# Shaping a nanobody against a DUF2283 protein

The target was a DUF2283 domain-containing protein from Actinomycetes, and the chain studied may be a single domain of it.

Target sequence: MRRGTYDRSADAAYFNISPRINAGEAVRQDVHEIDGRGEVILDFDEDGKLLGVEILGAKCLLRPSTLKQAKRIG

The site lay mostly across beta strands and neighbouring loops, where acidic side chains were interspersed with hydrophobic ones. The binder was a nanobody of 122 residues, which initially could not be placed on the target with confidence.

Starting sequence: EVQLVESGGGLVQPGGSLRLSCAASGFTFSNYAMAWYRQAPGKGRELVAGILNNGYTRYADSVKGRFTISRDNAKNTLYLQMNSLRPEDTAVYYCAASSGARSFSVDFADYWGQGTLVTVSS

The two are predicted to dock like this:
Amino acid sequence: MRRGTYDRSADAAYFNISPRINAGEAVRQDVHEIDGRGEVILDFDEDGKLLGVEILGAKCLLRPSTLKQAKRIG
Amino acid sequence: EVQLVESGGGLVQPGGSLRLSCAASGFTFSNYAMAWYRQAPGKGRELVAGILNNGYTRYADSVKGRFTISRDNAKNTLYLQMNSLRPEDTAVYYCAASSGARSFSVDFADYWGQGTLVTVSS
């Protein structure tokens, strides 16, 4: 079951698509602003494969139940 | 070997300014999200400001309007301009690099500098 992580101090959540993401692999980011409420960021490797999804402004963009299930960091 | 070396810290009066620099080597700087974190005594590290590869910036609420993050990919250098400094800004400031994954999360930064002390005091 994918739970993701939540950094409370940054209000940022992360959900892996790839089981592992090594240092230097996420070379391209595609940022999608959500009406001033936060951002969804797609992390891609050099071959254009999606590695993971960052959610900035997570309290505004994710359900509380999703945040509660995420591993708390920060 | 990866190195992040911070400089520019020091003692400054309230209302003053400082400019921090972070010189990076040993990795492809332009492929990494960069951030400044700070840690006051007895507290955890907190995000101050971050900047993605594509120039997107994010700031802690407590520093918005006073601090400006920037990067110079040609010089492999990250900057933090700190204006209107307050005593609560006193902390060790750390440069951090993330490979894009969890760009602004303290637990998943790939590399950390050793820190530079900023003291804001009368």
């Amino acid at each position: 079951m994918r739970r993701g992580t939540y950094d409370r101090s940054a209000d940022a959540a992360y959900f892996n698509i790839s089981p592992r993401i090594n240092a230097g692999e996420a070379v391209r980011q595609d940022v999608h602003e959500i009406d001033g409420r936060g951002e969804v960021i797609l992390d891609f490797d050099e071959d254009g494969k999606l590695l993971g999804v960052e959610i900035l402004g997570a309290k505004c963009l994710l359900r509380p139940s999703t945040l509660k299930q995420a591993k708390r960091i920060g | 070997e990866v190195q992040l070396v911070e400089s520019g810290g020091g003692l400054v009066q309230p209302g003053g300014s400082l400019r921090l620099s972070c010189a990076a080597s040993g990795f492809t700087f332009s492929n990494y999200a960069m951030a400044w974190y700070r840690q006051a005594p007895g507290k955890g590290r907190e995000l101050v400001a971050g900047i993605l590869n594509n120039g997107y910036t994010r700031y802690a609420d407590s520093v918005k309007g006073r601090f400006t993050i920037s990067r110079d990919n040609a010089k492999n250098t990250l900057y933090l301009q700190m204006n209107s400094l307050r005593p609560e800004d006193t902390a060790v400031y750390y440069c951090a690099a993330s490979s894009g994954a969890r760009s602004f999360s303290v637990d998943f930064a790939d590399y950390w500098g050793q820190g530079t002390l900023v003291t804001v005091s009368s």

All structures and binding effects described here were computed, and none was measured. Residues are numbered sequentially along each chain, without an antibody numbering scheme, and every mutation was made in the binder.

## Mutant 1

Two CDR3 mutations, G to S at position 100 and F to Y at position 108, left predicted affinity about level with the start. S100 grazed target A26, Q29 and D43, and Y108 rested against target I73. These contacts could be located, unlike those of the original residues, but brought no advantage.

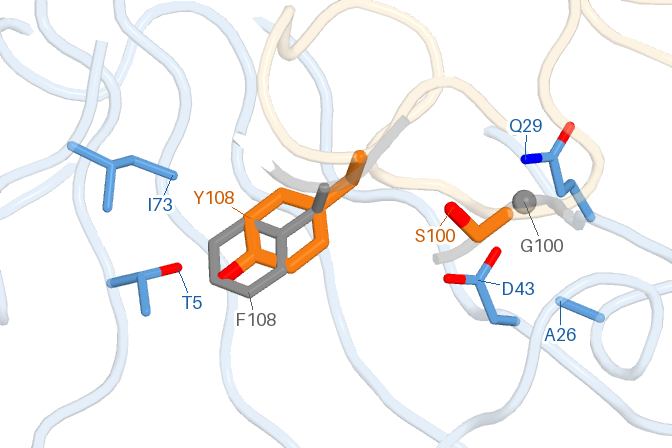
G to S at position 100 and F to Y at position 108, with old side chains in gray, new ones in orange and target T5, A26, Q29, D43 and I73 in blue. Here and below, any dashes link polar atoms that lie close in one sampled model; the text counts only contacts that most of the models share.

## Mutant 2

With S to M at position 105 in CDR3, predicted binding was essentially unchanged. A long, flexible, nonpolar side chain replaced a small hydroxyl, but neither version had a dependable placement.

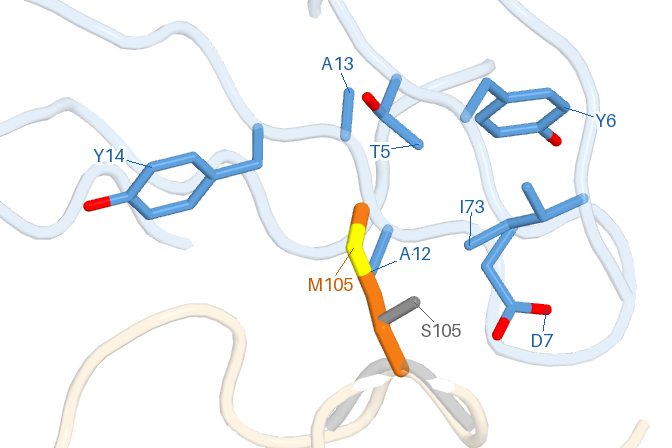
S to M at position 105, shown with target D7, Y14 and I73.

## Mutant 3

Changing R to P at position 102 made little difference to predicted affinity. Proline removed a positive charge, restricted the CDR3 backbone and lay against target Y14. Proline often pairs well with aromatic rings, yet this did not displace the starting design as the current lead.

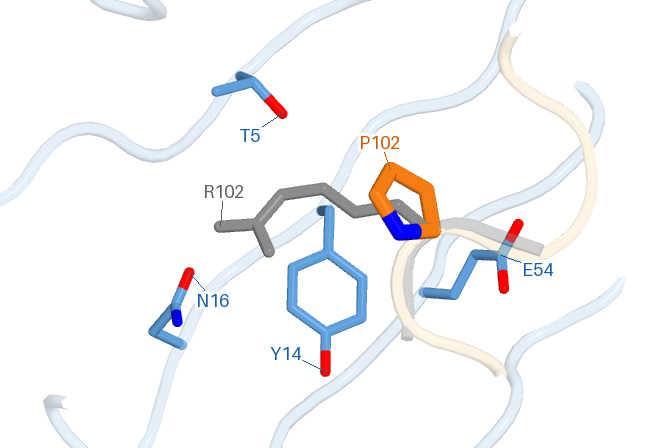
R to P at position 102, with target T5, Y14, N16 and E54.

## Mutant 4

N to S at position 53 in CDR2, combined with D to V at position 107 in CDR3, left the modelled interaction much as it was. S53 only brushed target Q29. V107 made a hydrophobic contact with target I73, a reasonable chemical match that yielded no net gain.

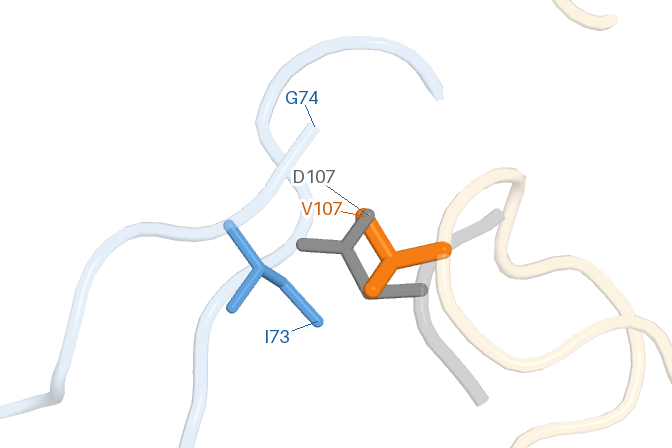
D to V at position 107, with target I73 and G74.

## Mutant 5

After D to E at position 110 in CDR3, predicted affinity held steady. The side chain grew by a methylene group and kept its charge, and the binder's placement remained uncertain.

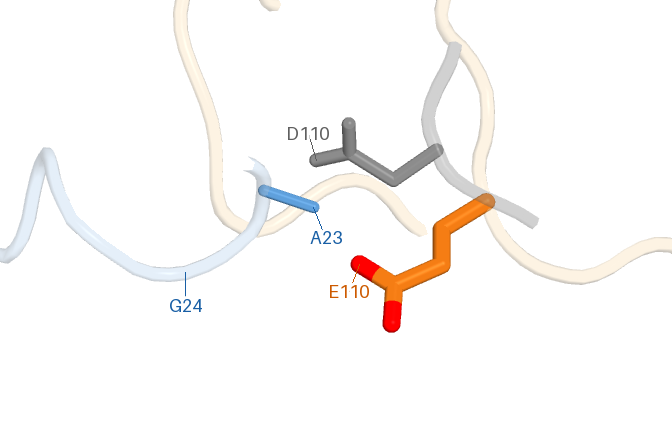
D to E at position 110, with target A23 and G24.

## Mutant 6

F to V at position 108 had no clear effect on predicted binding. An aromatic ring gave way to a smaller, branched side chain, with no trustworthy contacts to compare before or after.

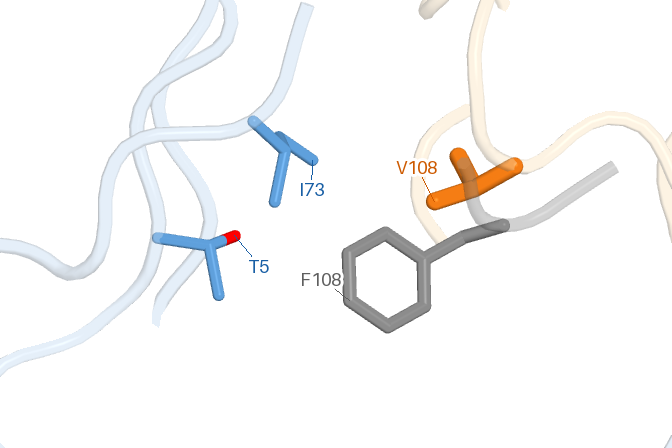
F to V at position 108, with target T5 and I73.

## Mutant 7

S to F at position 103 in CDR3 gave about the same predicted affinity as the start. The new ring made only glancing contact with target E54, whose carboxylate had little to gain from a nonpolar neighbour.

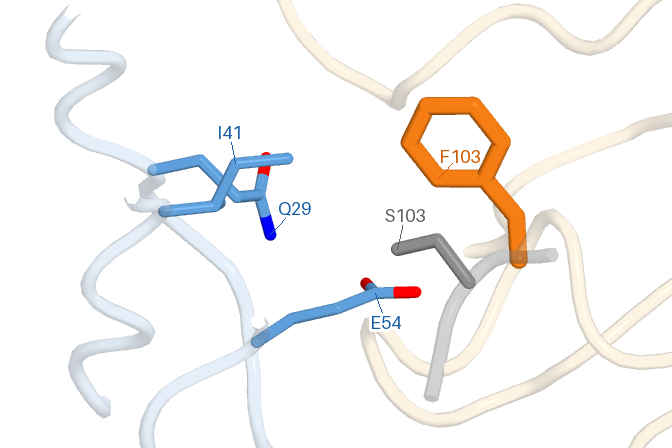
S to F at position 103, with target Q29, I41 and E54.

## Mutant 8

With L to F at position 52 and Y to W at position 56, predicted affinity decreased. Both mutations added bulk to CDR2, but neither this mutant nor the start was reliably positioned, so contacts could not explain the loss. The starting design remained the current lead.

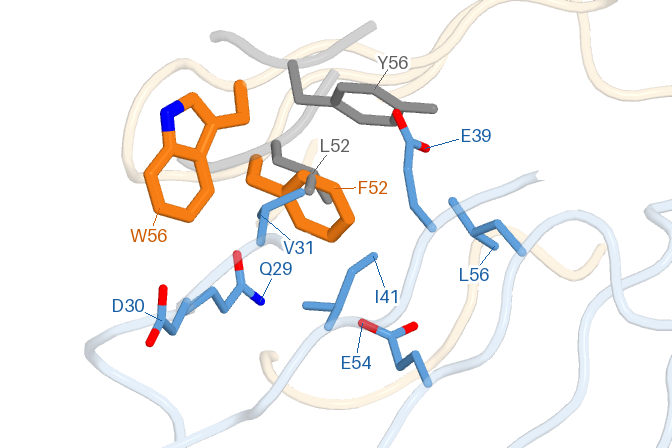
L to F at position 52 and Y to W at position 56, with target Q29, V31, E39 and L56.

## Mutant 9

S to A at position 99 and D to S at position 107 together left predicted binding about the same. Removing a hydroxyl from one part of CDR3 and a charge from another still produced no well-defined complex.

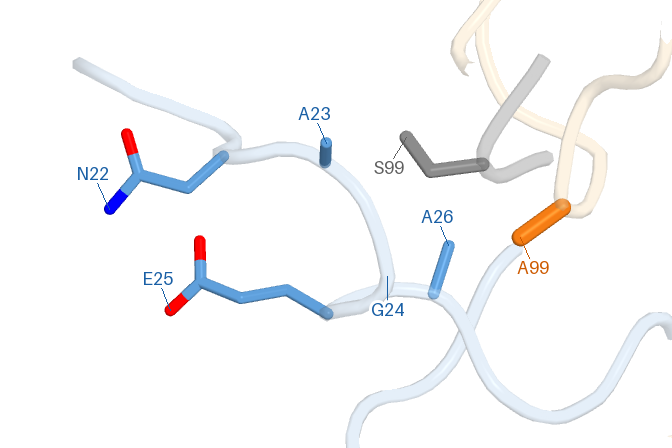
S to A at position 99, with target N22 through A26.

## Mutant 10

With Y to F at position 56 and V to A at position 106, the modelled interaction got stronger. The binder now had a definable position: F56 in CDR2 nestled against target V31, E39 and L56, while A106 in CDR3 skimmed target D7.

A ring without a hydroxyl may have suited the target's valine and leucine, and the smaller alanine may have helped CDR3 settle, but their contributions could not be separated. Both mutations were carried forward in the current lead.

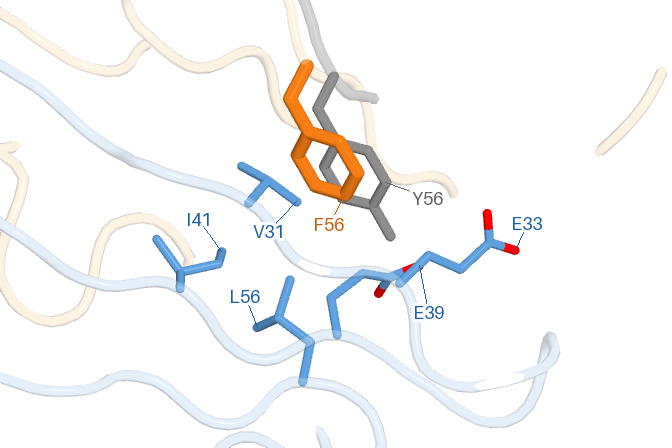
Y to F at position 56, with target V31, E39, I41 and L56.

## Mutant 11

A to L at position 101 in CDR3 left predicted affinity close to that of the current lead. Alanine already touched target Y14 and I21. Leucine kept those contacts and reached target A26, while binder S103 gained a hydrogen bond to target E54. There was apparently room for a larger side chain, but the extra contacts brought no clear benefit, and alanine stayed.

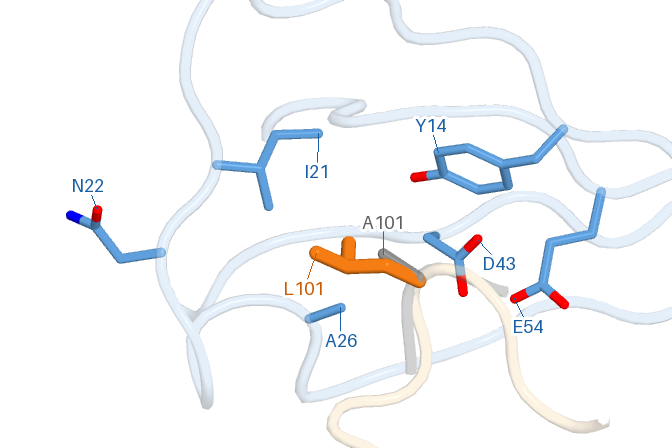
A to L at position 101, with target Y14, I21, A26 and E54.

## Mutant 12

S to Y at position 99 and F to S at position 104 made predicted binding much weaker. In the current lead, these CDR3 residues lay against target A23 and L56, respectively, whereas the mutant could no longer be placed reliably. Tyrosine may have crowded the target loop, serine may have given up a useful hydrophobic contact, or both. Neither was kept.

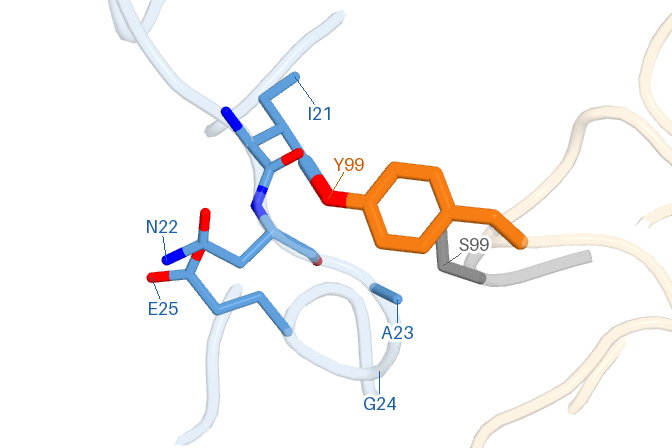
S to Y at position 99, with target I21 through E25.

## Mutant 13

Following N to E at position 54 in CDR2, the modelled interaction was about as strong as before. Both residues formed a hydrogen bond to the backbone of target Q29, and glutamate also leaned on target R28 and Q29. The preserved bond may explain why the mutation was tolerated. The current lead retained asparagine.

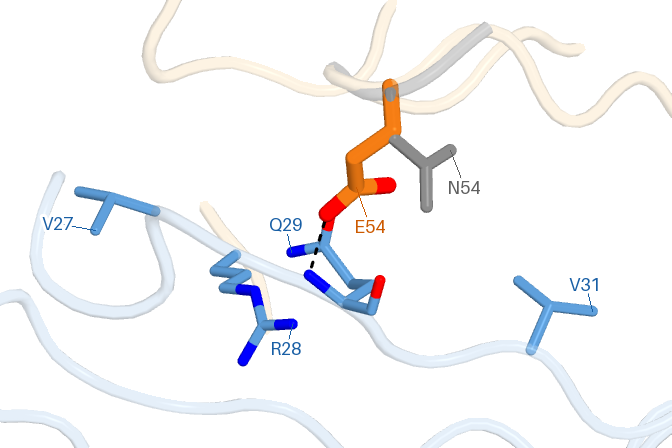
N to E at position 54, with target V27, R28, Q29 and V31.

## Mutant 14

When S to A at position 98 accompanied F to Y at position 108, predicted affinity increased. Position 98 in CDR3 had no persistent target contact in either form, and both rings at position 108 sat against target I73, so the contacts did not explain the gain.

An effect on loop shape was possible. Y108 had also appeared in mutant 1 without benefit, though with a different partner and background, so neither mutation could take sole credit. Both joined the current lead.

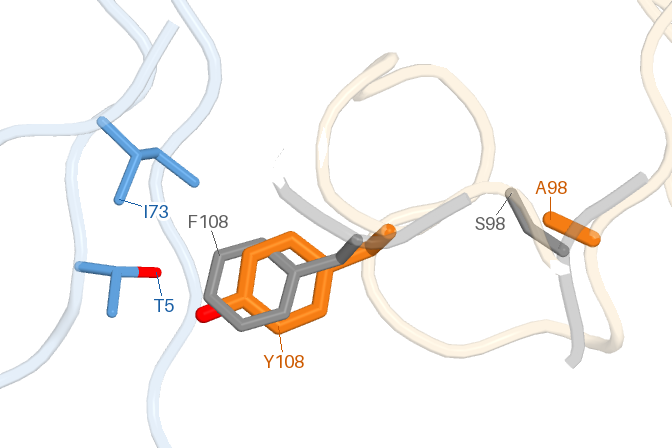
S to A at position 98 and F to Y at position 108, with target T5 and I73.

## Mutant 15

With G to A at position 100 and S to F at position 105, predicted affinity was far lower, and the pair was discarded. G100 had lightly touched target A26, Q29, D43 and E54, while S105 had rested against target D7 and hydrogen-bonded to it. The mutant lost its defined placement. Phenylalanine's side chain could not supply that bond, and even a methyl group at position 100 may have hindered close approach.

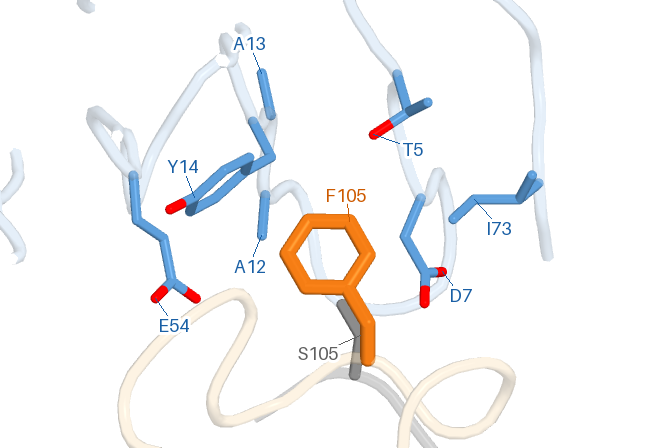
S to F at position 105, with target T5, D7, Y14 and I73.

## Mutant 16

N to Y at position 54, together with G to I at position 100, made the modelled interaction much weaker. The current lead had the bond from N54 to the backbone of target Q29 and the light contacts of G100, but the mutant had no credible bound arrangement and was dropped. This second loss on replacing G100 suggested a need for glycine's size or flexibility, although another mutation confounded each case.

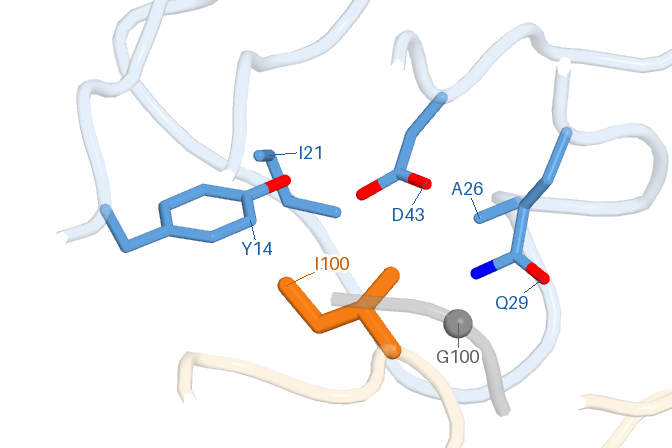
G to I at position 100, with target Y14, I21, A26, Q29 and D43.

## Mutant 17

On changing R to Y at position 102, predicted affinity increased greatly. Arginine had hydrogen-bonded to target T5 and lain against T5 and Y14. Tyrosine preserved these interactions, added hydrogen bonds to the backbone of target T5, A12 and Y14, and extended the packing to target D7, A12, A13 and I73. A rigid ring tipped with a hydroxyl probably suited these strands by offering both a broad surface and a partner for their backbone.

Elsewhere, binder R58 gained a salt bridge with target E39, and binder S99 formed backbone-to-backbone hydrogen bonds with target E25 and A26. Binder S105 stopped packing against target D7 but kept its hydrogen bond. This mutant became the current lead.

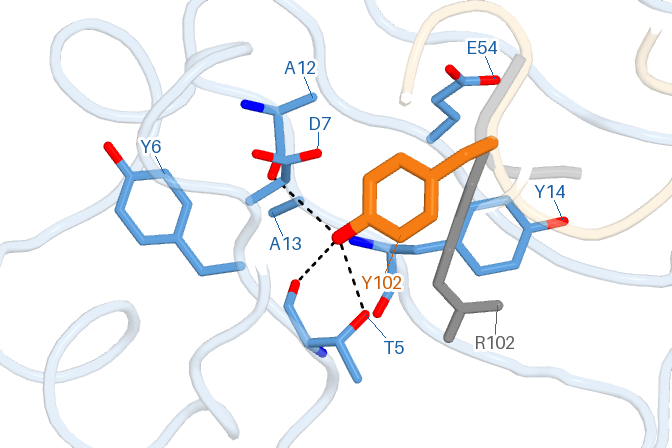
R to Y at position 102, with target T5, D7, A12, A13 and Y14.

## Mutant 18

After S to P at position 105, predicted binding was far weaker. Serine had hydrogen-bonded to target D7, whereas with proline the complex was no longer well defined. Proline lacks both a hydroxyl and a backbone NH and constrains the loop, so lost bonding or altered shape could have been responsible. Methionine had been neutral here, but in a binder with no settled placement to lose. Serine was retained.

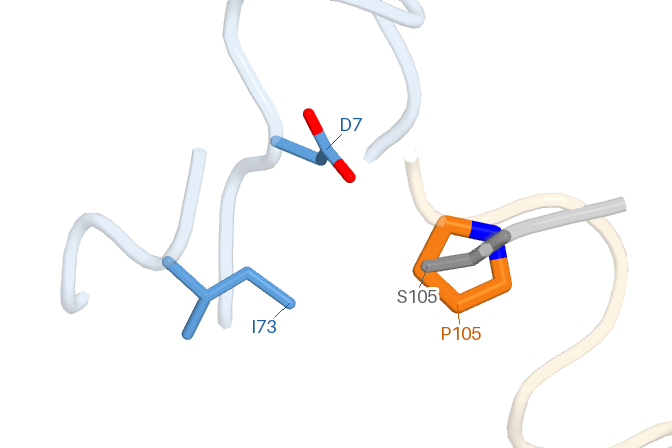
S to P at position 105, with target D7 and I73.

## The resulting design

Mutant 17 was the best overall, with far higher predicted affinity than the start and an interface modelled with moderate confidence. It carried Y to F at position 56, S to A at position 98, R to Y at position 102, V to A at position 106 and F to Y at position 108.

Final sequence: EVQLVESGGGLVQPGGSLRLSCAASGFTFSNYAMAWYRQAPGKGRELVAGILNNGFTRYADSVKGRFTISRDNAKNTLYLQMNSLRPEDTAVYYCAAASGAYSFSADYADYWGQGTLVTVSS

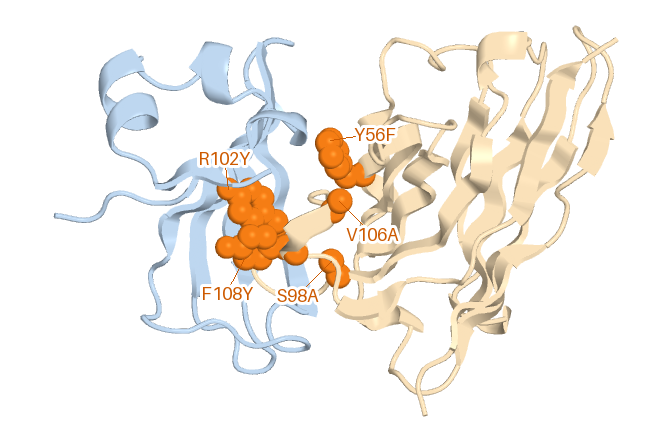
The whole final complex, with the target in pale blue, the binder in pale orange and the side chains that differ from the start as orange spheres.

## What this target wants from a binder

The predictions favored an interface centred on CDR3, with the clearest evidence for tyrosine at position 102, which combined packing and hydrogen bonding around target T5, A12 and Y14. Small polar residues surrounded it: binder S99 bonded to the target loop from G24 to A26, S103 to target E54, and S105 to target D7. Binder A101 and Y108 supplied packing against target Y14 and I73, respectively.

In CDR2, the favored design set a hydrophobic ring at position 56 against target V31 and L56, a positive charge at position 58 beside target E39, and polar residues at positions 53 and 54 along the backbone of target V27 and Q29. Alanine at positions 98 and 106 was supported only in paired mutations, as were F56 and Y108.

The predictions argued against proline at position 105 and, less certainly because the mutations came in pairs, against phenylalanine there, replacing G100, enlarging S99, shrinking F104, or placing larger aromatic residues at positions 52, 54 and 56. Extra contact alone, as at positions 54 and 101, was not enough to raise predicted affinity.